Target, inositol-1-monophosphatase from Hyphomicrobiales: MRDELIGLAQAAGRIGLAYFRGAGTEKGVEEKGHLDLVTRADREVEAFLVSELQRLYPEDGICGEEGATHRPDARRQWVIDPIDGTFNFVRGMDPWAVSIGLYEDGAPAFGVIHAPARQETLSGGRGVDVLLNGEIVPPLPALDRKRGVIAVGFSTDTPVDKELAALRYILDDLKMTYRHCGSTTAAFLMLAAGQVDACLGFGVRSWDVMAALPVVEQLGGVSTIDWQASDILQKFDYLAGSAETVALARPILDWRPA

Starting binder, a nanobody (VHH): QVQLVESGGGSVQPGGSLRLSCVVSGYTVSNLNPGWFRQVPGKGLEWVSGIYSGGGITYYADSVKGRFTISQDNAKNTVYLQMNSLKPEDTAMYYCAARRIDIEELDVTAYWGKGTQVTVSS

Here is the predicted structure of the unmutated complex.
Amino acid sequence: MRDELIGLAQAAGRIGLAYFRGAGTEKGVEEKGHLDLVTRADREVEAFLVSELQRLYPEDGICGEEGATHRPDARRQWVIDPIDGTFNFVRGMDPWAVSIGLYEDGAPAFGVIHAPARQETLSGGRGVDVLLNGEIVPPLPALDRKRGVIAVGFSTDTPVDKELAALRYILDDLKMTYRHCGSTTAAFLMLAAGQVDACLGFGVRSWDVMAALPVVEQLGGVSTIDWQASDILQKFDYLAGSAETVALARPILDWRPA
Amino acid sequence: QVQLVESGGGSVQPGGSLRLSCVVSGYTVSNLNPGWFRQVPGKGLEWVSGIYSGGGITYYADSVKGRFTISQDNAKNTVYLQMNSLKPEDTAMYYCAARRIDIEELDVTAYWGKGTQVTVSS
């Protein structure tokens, strides 16, 4: 399973990379350019993943960001984000990733995250060793409160006051700093590498986090998402990371408008 | 030399149907990712639909979902767009396009047809 999914994520990543670095030539009677080229990469990558996952796991369901849905009642669901970090992708910035997550029996079970432009592949899950580029990743480090970092994922759909309150709480109440990575999966790569202590997101979808959460759990981390009380199609506000950091940052999720 | 030739455009009343065809020559359509785009005069190109994985996977713009159907006949090297329940806002020049991805060279090559006019008016 792992080796096949790593290969699949890497092949999908090369499709995305062809669009990202684009040295192609246009041929035809009229040259129209590559209209919507960058945003259309998502559909090409998703179609490839859906086709291959259906071949490898014909009884499993598939849920994709670009609208793919297959066998929604299946016990096992592949929750995919063909290009996480679309804003970074459009801007030519390299923190973007292919995400393949397994949702099994009501919980995240396994994931693969591949960032092609960075040449990074993270894989792992519940009871499965976490590998980064084939090497075992150690458990999440203990929080050093004086050097704490929270990676934030903000959205245009989130009230600005909510995002500002989160930043104020991190900077002023916790005396920590933050990073805005432009990609939820890139933030989780930093978390797995011990470079940040938690990830915070507002209004994320399951495909943003499905591959990463079982990795975080296997590394000794925690998440605030209650999958038993959730539908995989809903939006989430969440924290995930070291248990101490998540506990300290938890009040961010209790924000209410004035 | 890859060529894409559209046909099947024309005038139709609202609620009517048309079927566009795009014949591909010089390359095997099942090794391309073909699709349809449209353009209203004075506006930018709008993506309408795409077909992937040798014809097995399809996507549609929200504005046409449920009304349009893309399909591919590999034996005829041809892509179709069945357009039902047409509305005046569907009036546009429709272009067939296809993309070839070379993952070894990290290249994307696009091929475009000359377009076929669709006019929906009462």
């Amino acid at each position: 399973m792992r080796d096949e999914l790593i290969g699949l994520a890497q092949a999908a990543g090369r499709i995305g990379l062809a669009y990202f670095r684009g040295a192609g030539t246009e041929k035809g009677v009229e040259e129209k350019g590559h209209l919507d080229l960058v945003t259309r990469a998502d559909r090409e990558v998703e179609a490839f993943l859906v086709s291959e996952l259906q071949r490898l796991y014909p009884e499993d369901g598939i849920c994709g960001e670009e609208g793919a849905t297959h066998r929604p009642d299946a016990r096992r669901q592949w929750v995919i984000d063909p290009i996480d970090g679309t804003f970074n992708f459009v801007r030519g910035m390299d923190p973007w990733a292919v995400s393949i997550g397994l949702y099994e029996d009501g919980a995240p079970a396994f994931g693969v995250i591949h960032a092609p432009a960075r040449q990074e592949t993270l894989s792992g899950g519940r009871g499965v060793d976490v590998l980064l580029n084939g090497e075992i990743v150690p458990p999440l480090p203990a929080l050093d409160r004086k050097r704490g970092v929270i990676a934030v994922g903000f959205s245009t759909d989130t009230p600005v006051d909510k995002e500002l309150a989160a930043l104020r709480y991190i900077l002023d109440d916790l005396k920590m700093t933050y990073r805005h990575c432009g990609s939820t999966t890139a933030a989780f790569l930093m978390l797995a590498a011990g470079q940040v202590d938690a990830c915070l997101g507002f209004g994320v979808r399951s495909w943003d986090v499905m591959a990463a959460l079982p990795v975080v759990e296997q590394l000794g981390g925690v998440s605030t998402i209650d999958w038993q009380a959730s539908d995989i199609l809903q939006k989430f506000d969440y924290l995930a990371g070291s248990a101490e950091t998540v506990a300290l940052a938890r009040p961010i999720l209790d924000w209410r408008p004035a | 030399q890859v060529q894409l030739v559209e046909s099947g455009g024309g005038s139709v009343q609202p609620g009517g149907s048309l079927r566009l065809s795009c014949v591909v020559s010089g390359y095997t359509v099942s090794n391309l990712n073909p699709g349809w785009f449209r353009q209203v005069p004075g506006k930018g190109l709008e993506w309408v639909s795409g077909i992937y994985s040798g014809g097995g996977i399809t996507y549609y713009a929200d504005s046409v979902k449920g009304r349009f159907t893309i399909s591919q006949d590999n034996a005829k090297n041809t892509v179709y767009l069945q357009m039902n329940s047409l509305k005046p806002e569907d009036t546009a020049m429709y272009y067939c396009a296809a993309r070839r991805i070379d993952i070894e060279e990290l290249d994307v090559t696009a091929y475009w047809g000359k377009g076929t006019q669709v006019t929906v008016s009462s």

The site was largely helical. The nanobody's CDR1, CDR2 and framework residue Trp47 faced the target helix from Arg40 to Val50, where charged side chains lie beside small hydrophobic ones. CDR3 covered a second stretch of the target, from Arg14 to Lys27. Numbering is sequential along each chain and follows no antibody scheme. All structures and binding changes were computed predictions, not measurements. Each variant was built on and compared with the reference, meaning the best design so far, which at first was the starting nanobody.

Y59K, in CDR2, gave a far lower predicted affinity. The binder's Tyr59 had rested against target Arg43, Glu46 and Glu66 and made a hydrogen bond to Glu46. With lysine there, the complex could not be modelled reliably. A positive charge might seem a good match for the glutamates, but it probably could not replace the ring's broad packing surface, and it would also sit near Arg43.

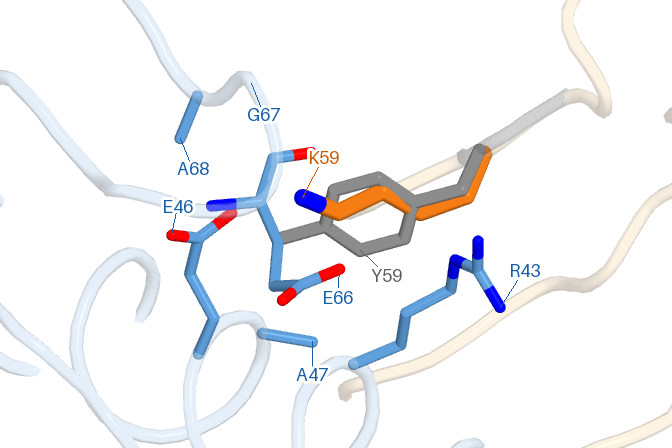
Y59K overlaid on the reference pose near target Arg43, Glu46 and Glu66, with the old side chain in gray, the new one in orange and target residues in blue. Throughout, dashed lines are the polar contacts of just the one model drawn; only those that persist from model to model count as bonds in the text.

D107Y, in CDR3, left predicted affinity essentially unchanged. The binder's Asp107 had touched target Ala23, whereas the tyrosine lay against target Lys27. One contact was apparently traded for another of similar worth, and the replacement was not kept.

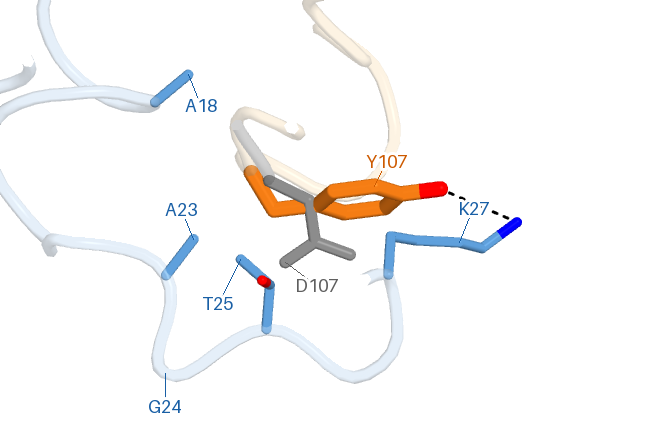
D107Y with target Ala18, Ala23 and Lys27.

The CDR3 variant Y111E underperformed in silico by a wide margin. The binder's Tyr111 had leaned on target Lys27, and the variant had no dependable binding pose. Glutamate could in principle pair with lysine, so the result suggests that packing by the ring mattered more here than an opposite charge.

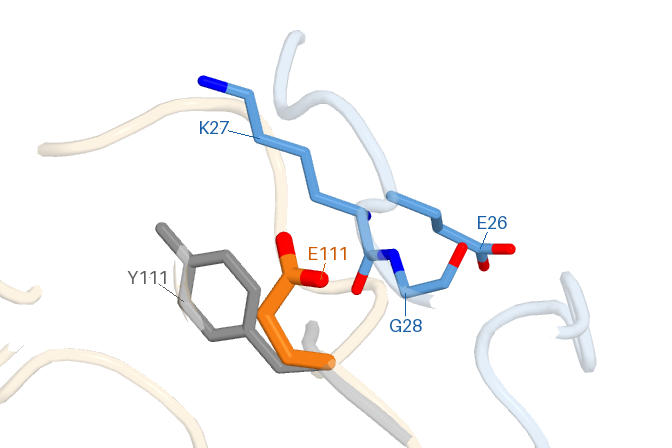
Y111E overlaid on the reference pose, beside target Glu26, Lys27 and Gly28.

Combining Y52S in CDR2 with D107S and V108L in CDR3 was expected to reduce affinity sharply. In the reference, the binder's Tyr52 covered target Glu44 and Ala47, Asp107 met target Ala23, and Val108 sat against target Ala18 and Tyr19. The variant could not be placed with confidence. Losing the large aromatic side chain at position 52 is a plausible cause, but the three effects could not be separated.

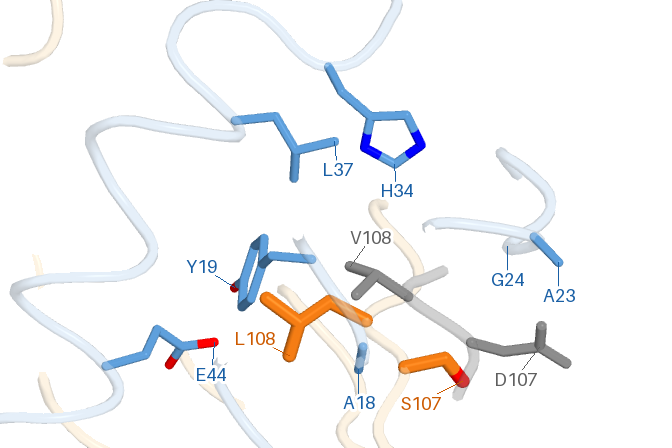
V108L and D107S overlaid on the reference pose, with target Ala18, Tyr19 and Ala23.

D107E outperformed the reference in silico and was carried forward. The binder's Asp107 had contacted target Ala23, while the glutamate only grazed target Ala18. The replacement kept the negative charge and lengthened the side chain by one carbon. The contacts did not explain the gain.

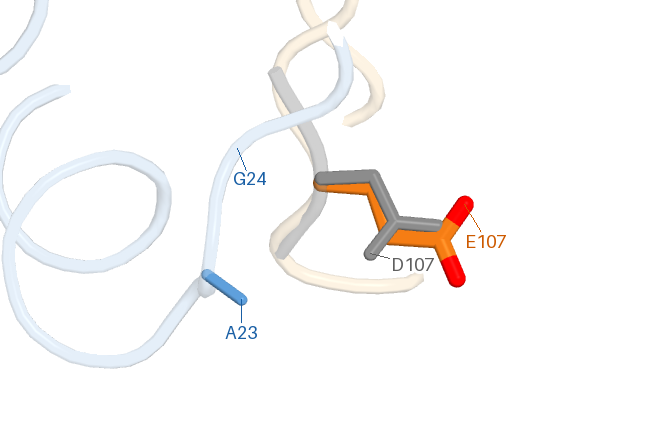
D107E beside target Ala23 and Gly24.

With Y111R, predicted affinity was lower than that of the new reference. The binder's Arg111 made only glancing contact with target Lys27, on which the tyrosine had rested. Lys27 also lost its packing with binder Thr109 and its backbone hydrogen bond with binder Ala110. Repulsion between like charges may have contributed, but since glutamate had also fared poorly, loss of the ring is the simpler reading.

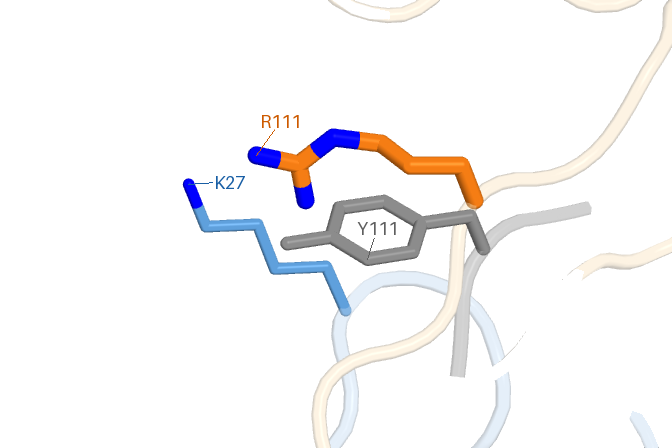
Y111R beside target Lys27.

R99T, L106G and A110F, made together in CDR3, were expected to enhance affinity greatly, and all three entered the reference. The binder's Arg99 had contacted target Tyr19 and Leu37 and formed a salt bridge with Glu44, but it also lay close to the like charge of target Arg40. The small, neutral Thr99 made hydrogen bonds to both Arg40 and Glu44. Binder Ala110 had been held by backbone hydrogen bonds to target Thr25 and Lys27, whereas Phe110 settled among target Tyr19, Ala23, Gly24 and Leu37, a largely nonpolar patch suited to an aromatic ring. Binder Gly106 gave up the leucine's packing against target Leu17 and Ala18 and only brushed Arg14 and Ala18.

The pose shifted as well. Backbone hydrogen bonds appeared between binder Asn33 and target Arg40 and between binder Trp47 and target Asp36, while some packing by binder Asn33, Ile101 and Ile103 was lost. Relief of charge repulsion and filling of the nonpolar patch may both have helped, but no single replacement could be credited.

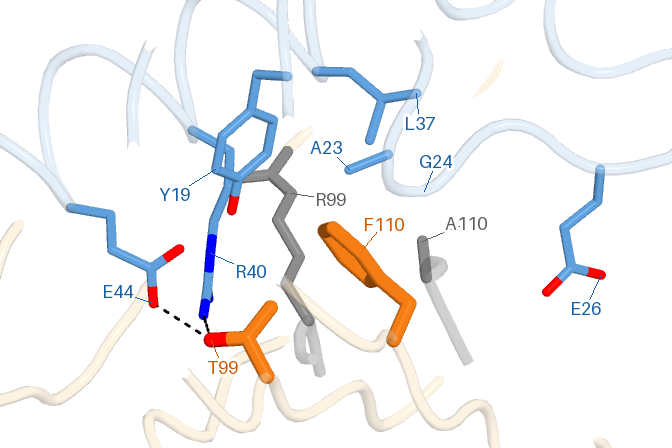
R99T and A110F with target Tyr19, Ala23, Leu37, Arg40 and Glu44.

Predicted affinity fell steeply with Y52V. In the reference, the binder's Tyr52 spanned target Arg40, Arg43, Glu44 and Ala47, but valine reached only Ala47. Binder Asn33 also lost its hydrogen bond to target Glu44, and binder Tyr59 lost its packing against target Glu46 and Glu66. A short, branched side chain seemed unable to cover this face of the helix or to support the neighbouring contacts.

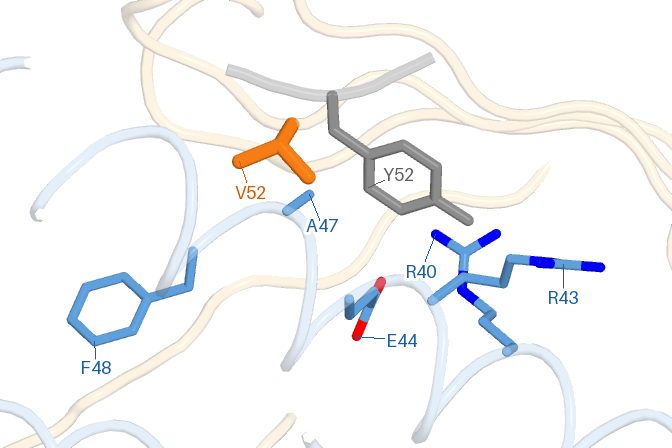
Y52V facing target Arg40, Arg43, Glu44 and Ala47.

P34Q, in CDR1, strongly underperformed in silico. The binder's Pro34 had scarcely reached target Arg40, and the glutamine found no consistent partner on the target. Some packing was gained elsewhere, but the backbone hydrogen bonds from binder Asn33 to target Arg40 and from binder Trp47 to target Asp36 disappeared. Proline restricts the backbone, so its role may have been to hold its neighbours in position.

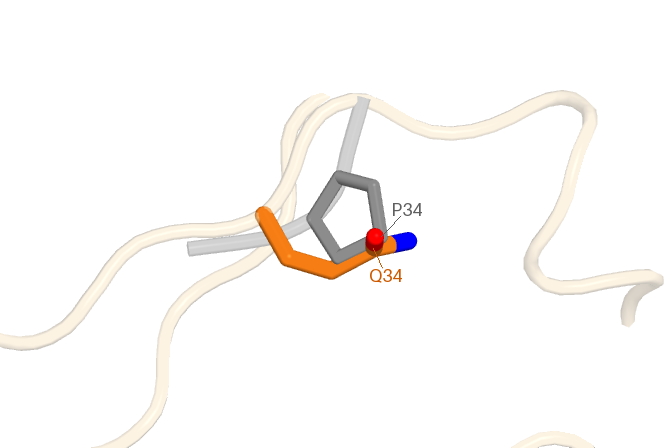
P34Q, with no target residue close enough to be drawn.

Y52F gave a higher predicted affinity and became part of the reference. The binder's Phe52 lay against target Arg40, Arg43, Glu44 and Ala47, just as the tyrosine had, and binder Phe110 gained a contact with Arg40. Only a hydroxyl was removed. The ring probably rested on alanine and the hydrocarbon stems of the charged side chains, where a partly buried hydroxyl without a hydrogen bond partner would be a cost.

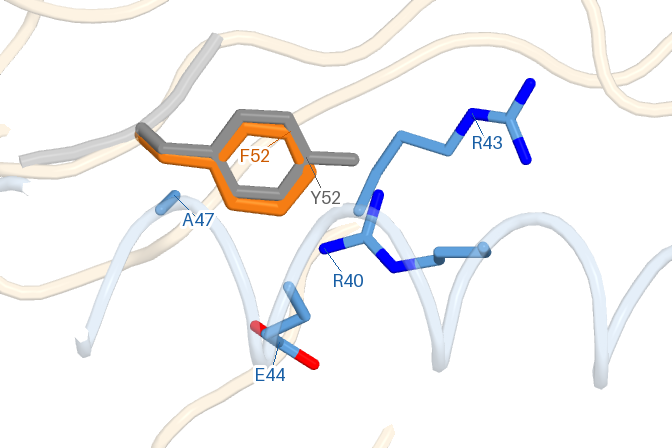
Y52F facing target Arg40, Arg43, Glu44 and Ala47.

For the variant carrying N33S, P34Y and F52L, predicted affinity was far lower, and no reliable pose emerged. It altered the binder's Asn33, which had hydrogen-bonded to target Arg40 and Glu44, together with the adjacent proline and the ring lying across the helix. Positions 34 and 52 had each been sensitive alone, so any of the replacements could have contributed.

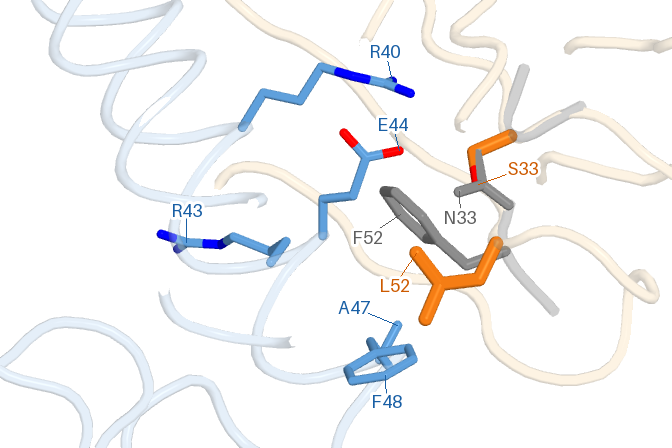
F52L and N33S overlaid on the reference pose, with target Arg40, Arg43, Glu44 and Ala47.

Together, N33Y, G106L and F110V were expected to reduce affinity substantially. The binder's Tyr33 touched target Glu44 but made neither of the asparagine's hydrogen bonds. The restored binder Leu106 reached target Leu17, while Val110 had no stable contact with the patch that phenylalanine had filled. Framework residues Phe37 and Trp47 of the binder also lost some packing. The losses at positions 33 and 110 are the likeliest causes, though this variant did not isolate either.

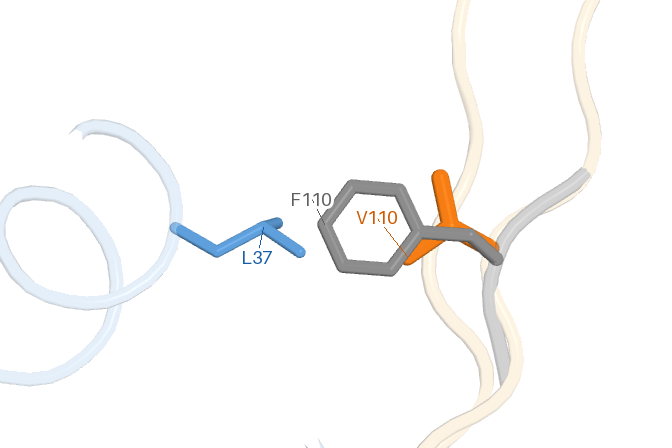
F110V near target Leu37, with the reference binder overlaid on the variant's pose.

F52D lowered predicted affinity drastically. The binder's Phe52 had covered the target helix from Arg40 to Ala47, and with aspartate the nanobody had no well-defined placement. Despite the nearby target arginines, a short carboxylate probably offered too little packing surface, and it may have been repelled by target Glu44.

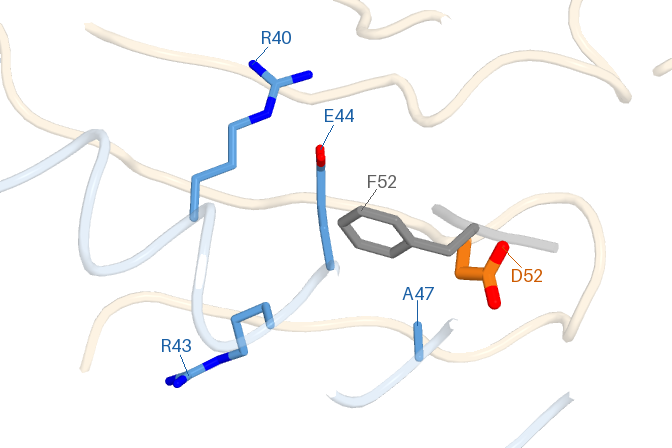
F52D with target Arg40, Arg43, Glu44 and Ala47.

In silico, F110K underperformed the reference by a large margin. The binder's Phe110 had contacted target Tyr19, Ala23, Gly24, Leu37 and Arg40. Of these, lysine kept only Leu37, while adding contact with target Glu26 and backbone hydrogen bonds to Thr25 and Lys27, the same bonds alanine had once made. New contacts formed elsewhere, but binder Asn33 and Trp47 lost their backbone hydrogen bonds to the target. This suggests that the ring both filled the nonpolar patch and helped maintain the shifted pose.

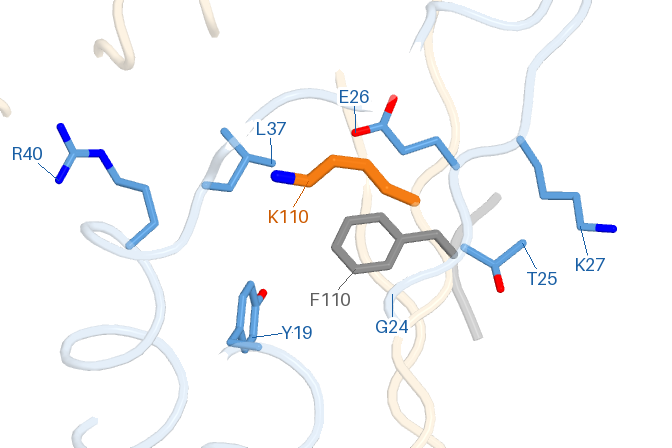
F110K with target Tyr19, Thr25, Glu26, Lys27 and Leu37.

The best design overall carried Y52F, R99T, L106G, D107E and A110F. Its predicted affinity was far higher than that of the starting nanobody, and its interface was modelled with confidence.

Final sequence: QVQLVESGGGSVQPGGSLRLSCVVSGYTVSNLNPGWFRQVPGKGLEWVSGIFSGGGITYYADSVKGRFTISQDNAKNTVYLQMNSLKPEDTAMYYCAATRIDIEEGEVTFYWGKGTQVTVSS

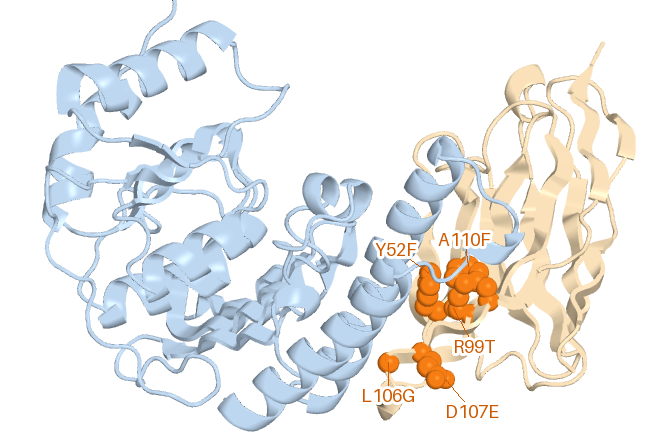
The final complex, with the target in pale blue, the binder in pale orange and the side chains that differ from the start as orange spheres.

Against this target, the predictions favored aromatic side chains at three binder positions: Phe52 across the helix bearing target Arg40 and Ala47, Tyr59 against target Arg43 with a hydrogen bond to Glu46, and Phe110 in the patch around target Tyr19 and Leu37. The favored design met target Arg40 and Glu44 with small, neutral hydrogen-bonding residues, Asn33 and Thr99, although neither was tested alone. The predictions also preferred proline to glutamine at binder position 34 and, for no evident structural reason, glutamate to aspartate at 107. Binder Phe37, Trp47, Ile57, Tyr95, Ile101, Ile103, Val108 and Trp112 supplied the surrounding packing, but their individual importance went untested.

The predictions disfavored exchanging a ring for a charged side chain at binder positions 52, 59 and 110, and at 111 in the earlier pose, even when an opposite charge lay nearby on the target. They also disfavored shrinking the side chain at position 52. Although the site was rich in charges, it was best matched in silico by broad nonpolar packing and neutral hydrogen bonding groups.